# Side-chain replacements in an antibody Fv against a colicin immunity protein

The target was a colicin immunity protein from Enterobacterales.

Target sequence: MSIYLKDYIDSFIEKKITADEFADSYMSKWKCERDGNLLEKDEDHLSELLSSTFCLADMYNPDDDREEYELNEDQLRDGINKLVLDYLTKK

Starting antibody Fv: VH: EVQLVQSGAEVKKPGESLKISCKGSGYFFYFLIIHWVRQAPGQRLEWMGSINTLLGKPAYNQKFKDRFVFSLDTSVSTAYLQISSLKAEDTAVYYCARLPHFSSDYWGQGTTVTVSS VL: DIQMTQSPSSVSASVGDRVTITCSASQGIGDNLNWYQQKPGKAPKLLIYHDKKLDSGVPSRFSGSGSGTDFTLTISSLQPEDFATYYCQYSLSPIATFGGGTKLEIK

Computed backbone of the complex, before any changes:
């Protein structure tokens, strides 16, 4: 079970780590768990949260050259928080 | 189940406009990135661009940025592709898709567009 | 902009043959490479994602290999249902790019 990735997401939402610390590290941790076949054991709604978080992290750009479709830190945190809220409501 | 369901086939004349819908459904289904892909008869798949459903902001392949508009209505989980000033070369099947970040992708069934005099 | 070059553009093969299809990226793309199968009149079907991971329900005769810029799809023993067009595809949110496709024909 990928509870470690969920805890890491929670740390970011709670502002215990910055987006610069979170984005690349999360994607690396996700790929490590994918390669270890841990992700395929997750329930569907957790799996969706974790993979959707990867997608948002991948669009994170801290710099001023950010495209319209890219995310700054506040947008990344807000998007991930929305995903977590949906996960908790079990839509 | 997760599905992307597109609007039906269209037959148009050059110079007209059209709007293709792509509606998502299913439990826990989220459109984070919706891609639009075109395939002219007998031709390769061609990425047109995508839209970020969180911000409602598109990323266009440069080839498609002038006559093609991606939009959303999140209240009904629907993405739209609008094509203006239609040309005969716009004759194609148009797909919407959610590309994989893990084992599954989701593709619409395709919308056939025919543009002829 | 990343370009995906796929070869061959077509191949004729018999049932039971081993077939390889290659895909090259214009710059390093890590493992952000997917393989799709498409039959006439149908949407593409995912075979392999992240370079080497089989999608659910895909037969083990399909495999992906390579990394960085050079990637290969292998079908170890061709079956009648495998005659289709195959595409490689780079995807890194929100950008995607397809290779030119490889038509796999019976003979």
């Amino acid at each position: 079970m990928s509870i470690y990735l969920k805890d890491y997401i929670d740390s970011f939402i709670e502002k215990k780590i910055t987006a610069d610390e979170f984005a690349d590290s999360y994607m690396s941790k996700w790929k490590c768990e994918r390669d270890g076949n841990l992700l395929e054991k997750d329930e569907d709604h957790l799996s969706e949260l974790l993979s959707s978080t990867f997608c948002l992290a991948d669009m994170y750009n801290p710099d001023d050259d950010r495209e319209e479709y890219e995310l700054n830190e506040d947008q990344l945190r807000d998007g991930i928080n929305k995903l977590v809220l949906d996960y908790l409501t079990k839509k | 189940e997760v599905q992307l369901v597109q609007s039906g086939a269209e037959v148009k004349k050059p110079g007209e406009s059209l709007k293709i819908s792509c509606k998502g459904s299913g439990y826990f289904f989220y459109f984070l990135i919706i891609h639009w892909v075109r395939q002219a008869p007998g031709q390769r798949l061609e990425w047109m661009g995508s839209i970020n459903t969180l911000l409602g902001k598109p990323a266009y392949n440069q080839k498609f940025k002038d006559r093609f508009v991606f939009s959303l209505d999140t209240s009904v989980s629907t993405a739209y592709l609008q094509i203006s000033s239609l040309k005969a070369e716009d004759t194609a099947v148009y797909y919407c898709a959610r590309l994989p970040h893990f084992s599954s992708d989701y593709w619409g069934q395709g919308t056939t567009v025919t543009v002829s005099s | 902009d990343i370009q995906m070059t796929q070869s061959p553009s077509s191949v004729s093969a018999s049932v039971g043959d081993r077939v390889t299809i290659t895909c090259s990226a214009s710059q390093g793309i890590g493992d952000n490479l997917n393989w799709y199968q498409q039959k006439p009149g149908k949407a593409p079907k995912l075979l392999i994602y992240h370079d080497k991971k089989l999608d659910s329900g895909v037969p083990s005769r399909f495999s992906g290999s390579g990394s960085g810029t050079d990637f290969t799809l292998t079908i170890s023993s061709l079956q009648p249902e495998d005659f289709a067009t195959y595409y490689c595809q780079y995807s890194l949110s929100p950008i995607a790019t397809f290779g030119g496709g490889t038509k796999l024909e019976i003979k």

All structures and effects of sequence changes described here were predicted by computation, not measured.

## CDR-H1, CDR-L1 and neighboring loops

The first variant put phenylalanine in place of heavy-chain Leu32 (numbering runs sequentially along each chain), and predicted binding was weaker. The leucine, in CDR-H1, had rested against target Ser52 and Cys55, whereas the phenylalanine found no lasting partner. A rigid ring probably fitted this helical surface less well than a smaller, branched side chain. The starting design remained the template, the best design so far and the basis for the next comparison.

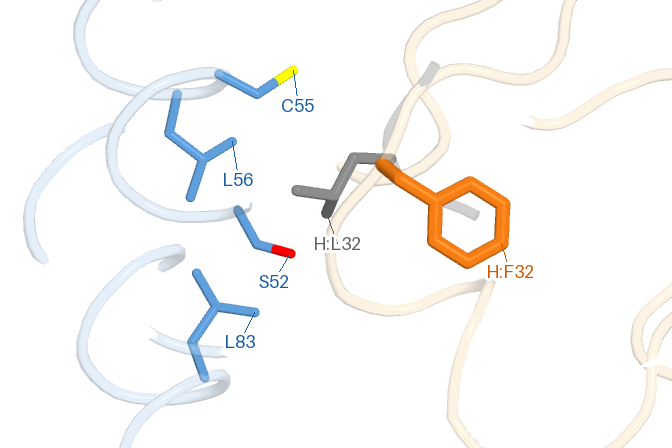
Phenylalanine (orange) in place of heavy-chain Leu32 (gray), with target Ser52, Cys55, Leu56 and Leu83 in blue. In every panel, a dashed line is a polar contact in that particular model; a bond that most other predictions lack is treated as absent in the text.

With asparagine in place of light-chain Asp31, computed binding went down. This CDR-L1 aspartate had formed a salt bridge with target Arg34, and asparagine made only a hydrogen bond to it. Because the two side chains are nearly the same shape, the negative charge was probably what mattered.

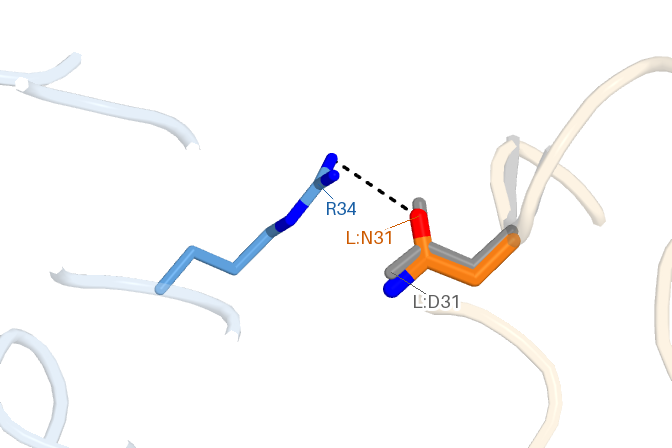
Asparagine in place of light-chain Asp31 near target Arg34, with the old binder laid onto the new pose.

Leucine in place of both heavy-chain Ile33 and light-chain His50 was strongly disfavored by the calculation. Heavy-chain Leu33 still reached target Met59 but lost Cys55, while light-chain position 50 exchanged target Trp30 for Arg34. Elsewhere, heavy-chain Tyr30 lost its hydrogen bond to target Asp86, and new contacts from its neighbors evidently did not compensate. Either replacement could have been responsible.

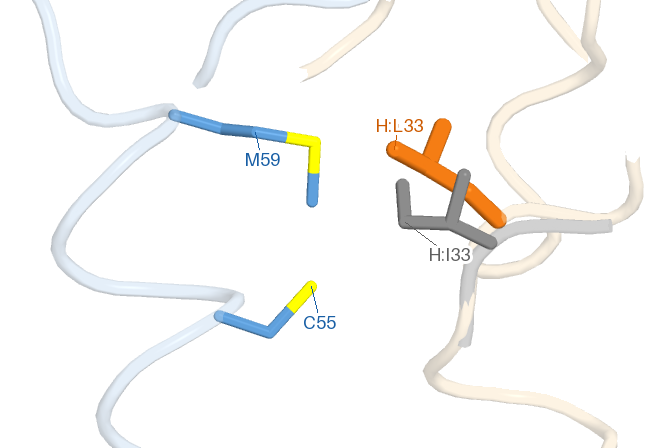
Leucine in place of heavy-chain Ile33, with target Cys55 and Met59.

A heavy-chain variant combined leucine in place of Ile33, tyrosine in place of Leu54 and isoleucine in place of Arg98, and it was much less likely to bind, by the model. The antibody could not be placed reliably on the target, so its new contacts were unknown. In the template, heavy-chain Leu54 had touched target Leu71 and Gly79, and heavy-chain Arg98 had formed a salt bridge with target Glu48. Removing that positive charge was one plausible cause among several.

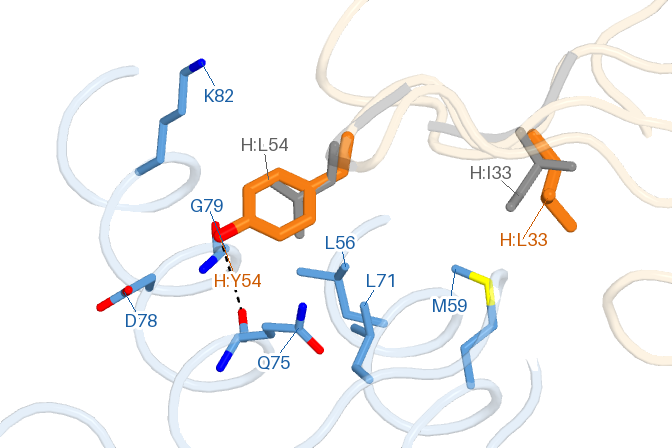
Tyrosine in place of heavy-chain Leu54 and leucine in place of heavy-chain Ile33, with target residues including Met59, Leu71 and Gly79.

## CDR-L2, CDR-H2 and the CDR3 loops

Histidine in place of light-chain Lys53 made the modelled interaction stronger. The CDR-L2 lysine had only grazed target Arg34 and Asn37, while the histidine settled against Arg34. A mostly neutral ring can lie beside an arginine without the repulsion a lysine would feel, which may explain the gain. This variant became the template.

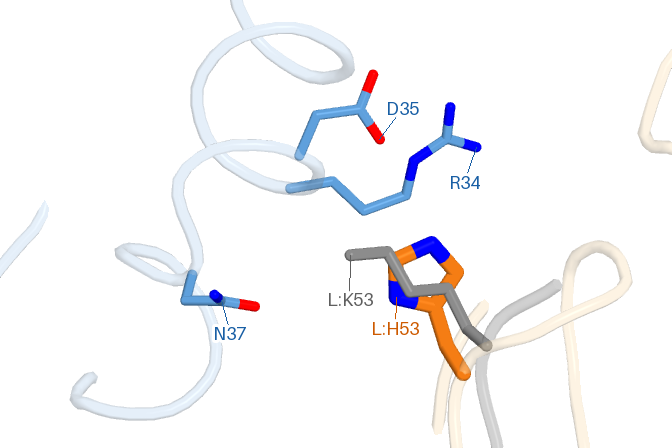
Histidine in place of light-chain Lys53, with target Arg34, Asp35 and Asn37.

Phenylalanine in place of heavy-chain Leu54, together with threonine in place of light-chain Ser93, weakened predicted binding. The phenylalanine kept target Gly79 but traded nonpolar Leu71 for charged Asp78, a poorer partner for a hydrophobic ring. The threonine added hydrogen bonds to target Asp58 and a contact with Met59. The ring may have cost more than these bonds returned, although the two effects were not separated.

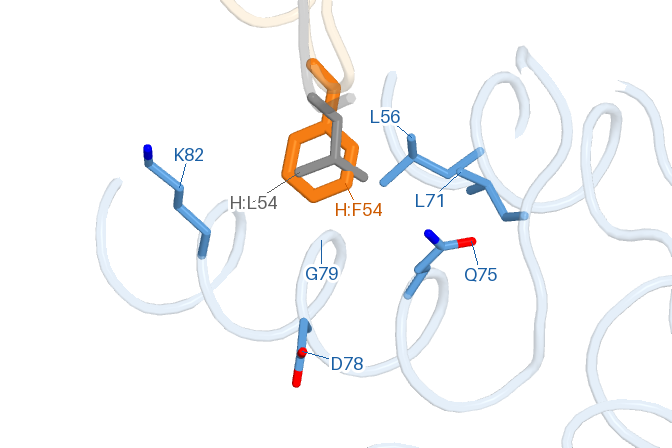
Phenylalanine in place of heavy-chain Leu54, with target residues including Leu71, Asp78 and Gly79.

When lysine stood in place of heavy-chain Leu55, computed binding fell sharply. The lysine kept the leucine's contacts with target Leu71 and Gln75 and even added hydrogen bonds to the backbone of target Glu68 and Glu70. However, heavy-chain Lys57 lost touch with target Tyr69. The cost of stripping water from a charge beside a nonpolar patch may have outweighed the new bonds.

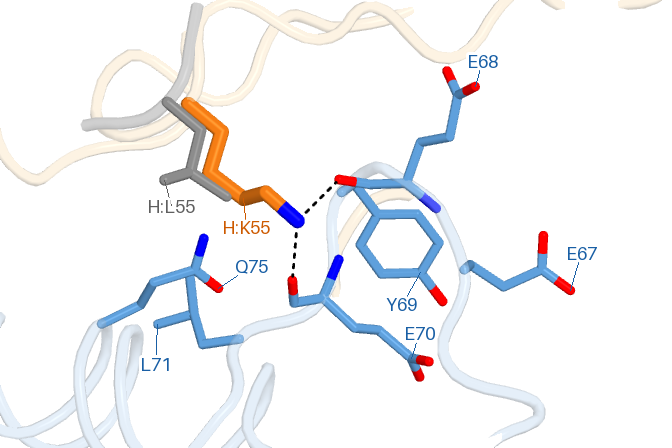
Lysine in place of heavy-chain Leu55, with target residues including Glu68, Glu70, Leu71 and Gln75.

The next variant carried leucine in place of heavy-chain Asn52 and valine in place of heavy-chain His101, and predicted binding was stronger. In CDR-H2, the asparagine's hydrogen bond to the backbone of target Tyr69 gave way to hydrophobic contacts with target Leu56 and Met59. In CDR-H3, the histidine had touched target Cys55, while the valine also reached Trp30, Ser51 and Phe54. Both new side chains seemed suited to this largely nonpolar face, but neither could be credited alone. Both were carried into the template.

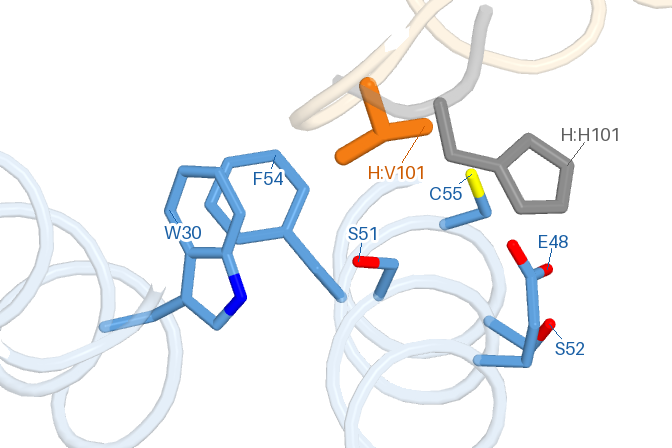
Valine in place of heavy-chain His101, with target residues including Trp30, Ser51, Phe54 and Cys55.

## The charged positions and CDR-H1

Arginine in place of light-chain Asp31 made the modelled interaction much weaker. In this template the aspartate formed salt bridges with target Lys31 and Arg34, and the arginine held on to nothing. Light-chain Asn32, His50 and His53 also lost contacts, suggesting that a positive charge facing this basic patch unsettled the surrounding loops.

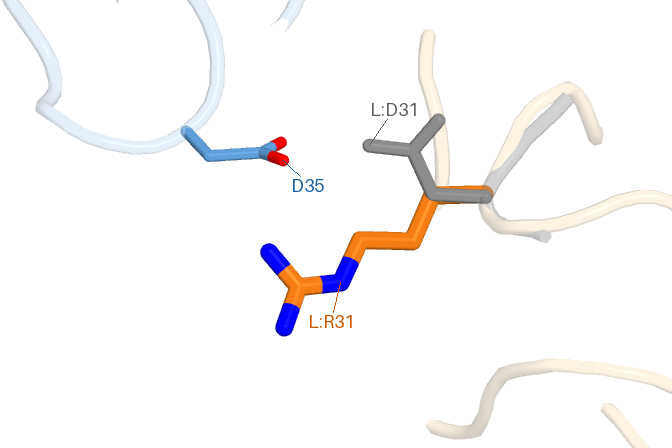
Arginine in place of light-chain Asp31 near target Asp35, with the old binder laid onto the new pose.

With proline in place of heavy-chain Arg98 and leucine in place of heavy-chain Phe102, computed binding dropped steeply. The salt bridge to target Glu48 disappeared, and the leucine kept target Trp30 and Leu39 but no longer reached Glu40. Proline also restricts the backbone and could have altered CDR-H3. Both variants lacking the arginine had now fared very poorly, which pointed to the salt bridge without isolating it.

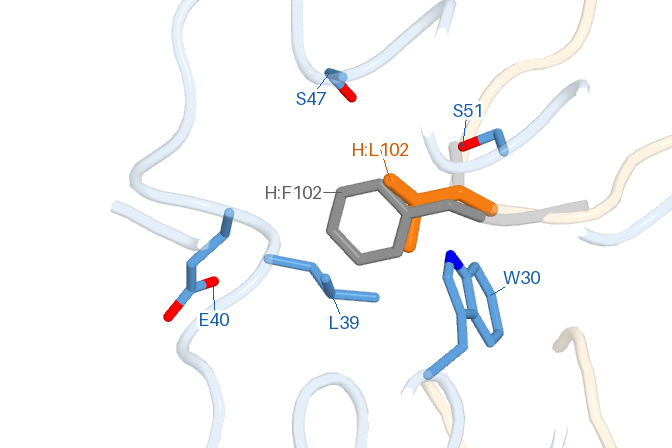
Leucine in place of heavy-chain Phe102, with target residues including Trp30, Leu39 and Glu40.

Valine in place of heavy-chain Ile33 was disfavored by the calculation. The isoleucine had only brushed target Cys55 and Met59, and valine, one carbon smaller, brushed Met59 alone. Light-chain Ser93 also parted from target Asp58. Even a lightly touching side chain may help to seat the rest of an interface.

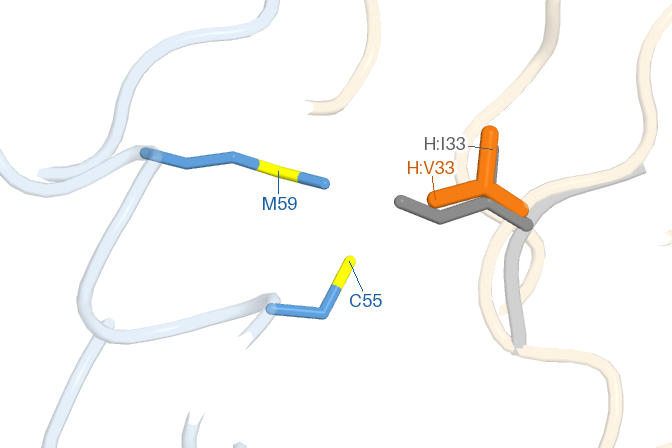
Valine in place of heavy-chain Ile33, with target Cys55 and Met59.

Asparagine in place of light-chain Asp31 was tried again on the current template, and predicted binding was much weaker. The salt bridges to target Lys31 and Arg34 were lost, and this time no hydrogen bond replaced them. Light-chain His50 also lost its hydrogen bond to target Arg34. The same replacement cost more than before, perhaps because more of the interface now depended on that charge.

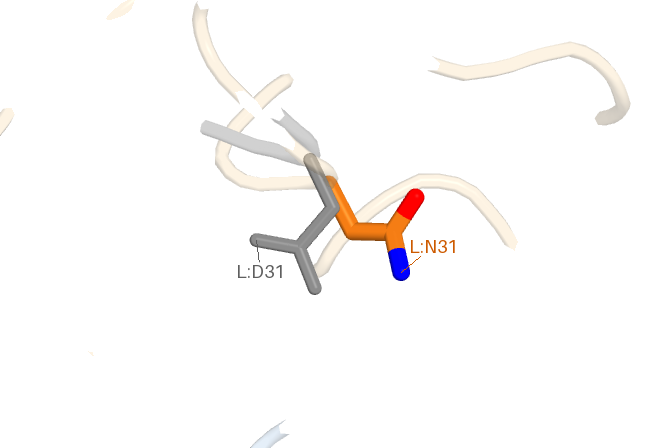
Asparagine in place of light-chain Asp31, with the old binder laid onto the new pose and no target residue close enough to draw.

## CDR-H3 and the loops around target Tyr69

A variant with valine in place of heavy-chain Ile33 and leucine in place of heavy-chain Val101 was less likely to bind, by the model. Although longer than the valine it replaced, the leucine kept only target Ser51 and Cys55, losing Trp30 and Phe54. The replacement at heavy-chain position 33 had already been unfavorable alone, so the leucine offered no rescue, but its own cost was uncertain.

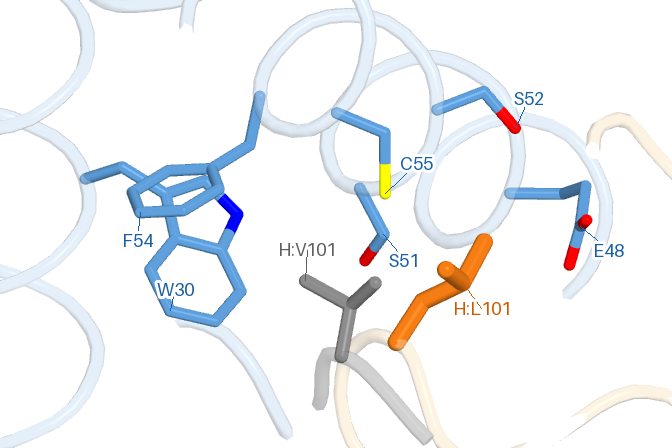
Leucine in place of heavy-chain Val101, with target residues including Trp30, Ser51, Phe54 and Cys55.

Proline in place of heavy-chain Ala59 left computed binding about the same. Both small, nonpolar residues lay against target Tyr69. Contacts gained in CDR-H1 may have balanced those lost in CDR-H2, and the template kept its alanine.

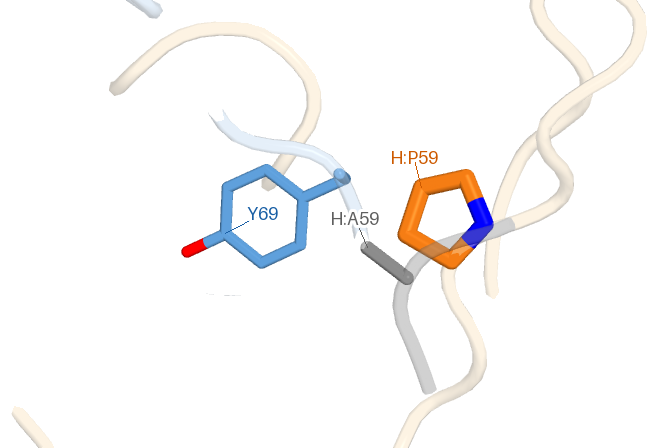
Proline in place of heavy-chain Ala59, with target Tyr69.

Tyrosine in place of heavy-chain Val101 was paired with phenylalanine in place of light-chain Ile95, and the modelled interaction got weaker. The light-chain position touched target Tyr69 either way. The new tyrosine retained only target Cys55, and neighboring heavy-chain Phe102 shifted from target Leu39 and Glu40 to Ser51. A bulky ring may have crowded CDR-H3, though the light-chain replacement could also have contributed.

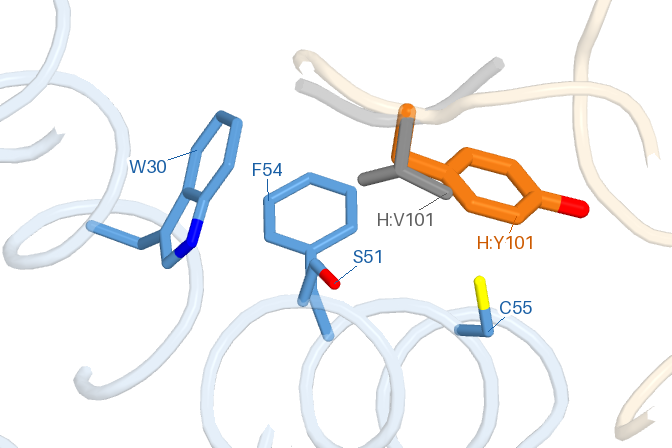
Tyrosine in place of heavy-chain Val101, with target Trp30, Ser51, Phe54 and Cys55.

With asparagine in place of heavy-chain Val101 and serine in place of light-chain Leu92, predicted binding was essentially unchanged. The serine, like the leucine before it, only skimmed target Asp58. The asparagine kept just target Cys55, as tyrosine had, so the valine's wider contacts could not by themselves explain the outcomes at this position. Compact size may have mattered more than hydrophobicity. Neither replacement was kept.

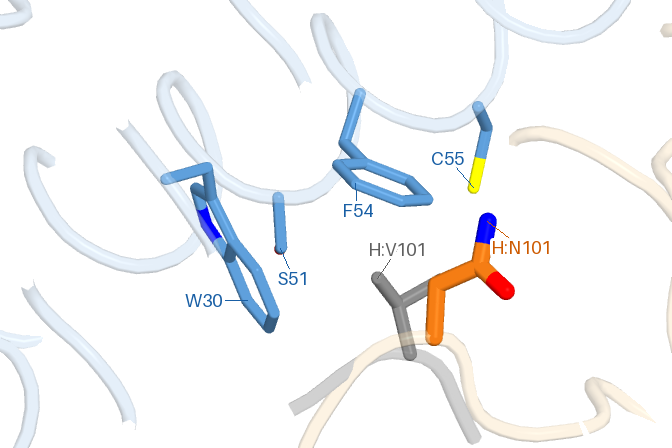
Asparagine in place of heavy-chain Val101, with target Trp30, Ser51, Phe54 and Cys55.

Threonine in place of heavy-chain Phe28, phenylalanine in place of heavy-chain Leu55 and alanine in place of light-chain Pro94 were together favored by the calculation. Heavy-chain position 28 had no persistent partner before or after, and light-chain position 94 stayed against target Met59 and Tyr69. The clearest change was at heavy-chain position 55, where leucine had made only glancing contacts and phenylalanine lay across target Leu71, Gln75, Asp78 and Gly79. Glycine leaves room on a helix surface for a flat ring, making this a plausible, though not isolated, source of the gain. All three replacements were kept.

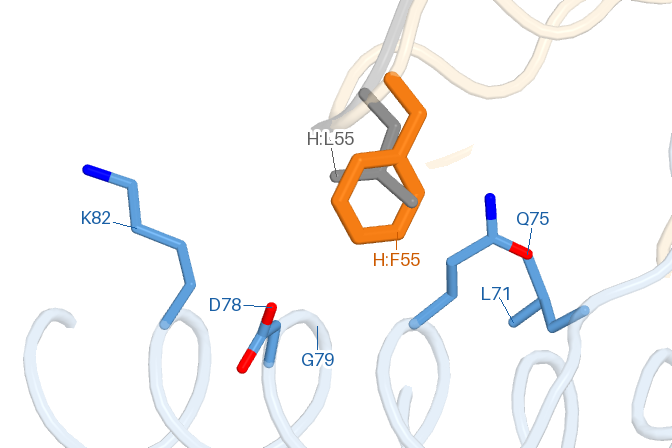
Phenylalanine in place of heavy-chain Leu55, with target Leu71, Gln75, Asp78, Gly79 and Lys82.

## The interface as a whole

That variant was the best overall, with a confidently modelled interface and much stronger predicted binding than the starting design. It had acquired heavy-chain Thr28, Leu52, Phe55 and Val101, and light-chain His53 and Ala94.

Final design: VH: EVQLVQSGAEVKKPGESLKISCKGSGYTFYFLIIHWVRQAPGQRLEWMGSILTLFGKPAYNQKFKDRFVFSLDTSVSTAYLQISSLKAEDTAVYYCARLPVFSSDYWGQGTTVTVSS VL: DIQMTQSPSSVSASVGDRVTITCSASQGIGDNLNWYQQKPGKAPKLLIYHDKHLDSGVPSRFSGSGSGTDFTLTISSLQPEDFATYYCQYSLSAIATFGGGTKLEIK

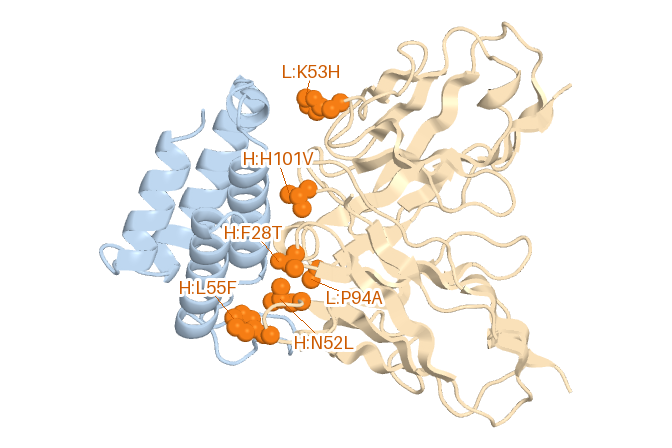
The final complex, with the target in pale blue, the binder in pale orange and side chains that differ from the start as orange spheres.

The predictions favored a closely fitted nonpolar center. Heavy-chain Leu32, Ile33 and Leu52 covered the target helix around Cys55, Leu56 and Met59, while a compact residue at heavy-chain position 101 sat beside Phe102 near target Trp30. Heavy-chain Leu54 and Phe55 covered the surface from target Leu71 to Leu83, and small residues at heavy-chain position 59 and light-chain position 94 sufficed against target Tyr69.

Around that center, the predictions favored complementary charges. The clearest case was light-chain Asp31 facing target Arg34, with histidine preferred to lysine nearby at light-chain position 53. Heavy-chain Arg98 opposite target Glu48 also appeared worth keeping, although it was only ever changed alongside other residues.

The calculations argued against neutralizing or reversing the charge of light-chain Asp31, placing lysine at heavy-chain position 55, shortening heavy-chain Ile33 or putting phenylalanine at heavy-chain position 32. Large rings at heavy-chain positions 54 and 101 were also suspect, on the weaker evidence of combined replacements. Extra hydrogen bonds did not ensure stronger predicted binding; matching each side chain's size and charge to its patch of target seemed to count for more.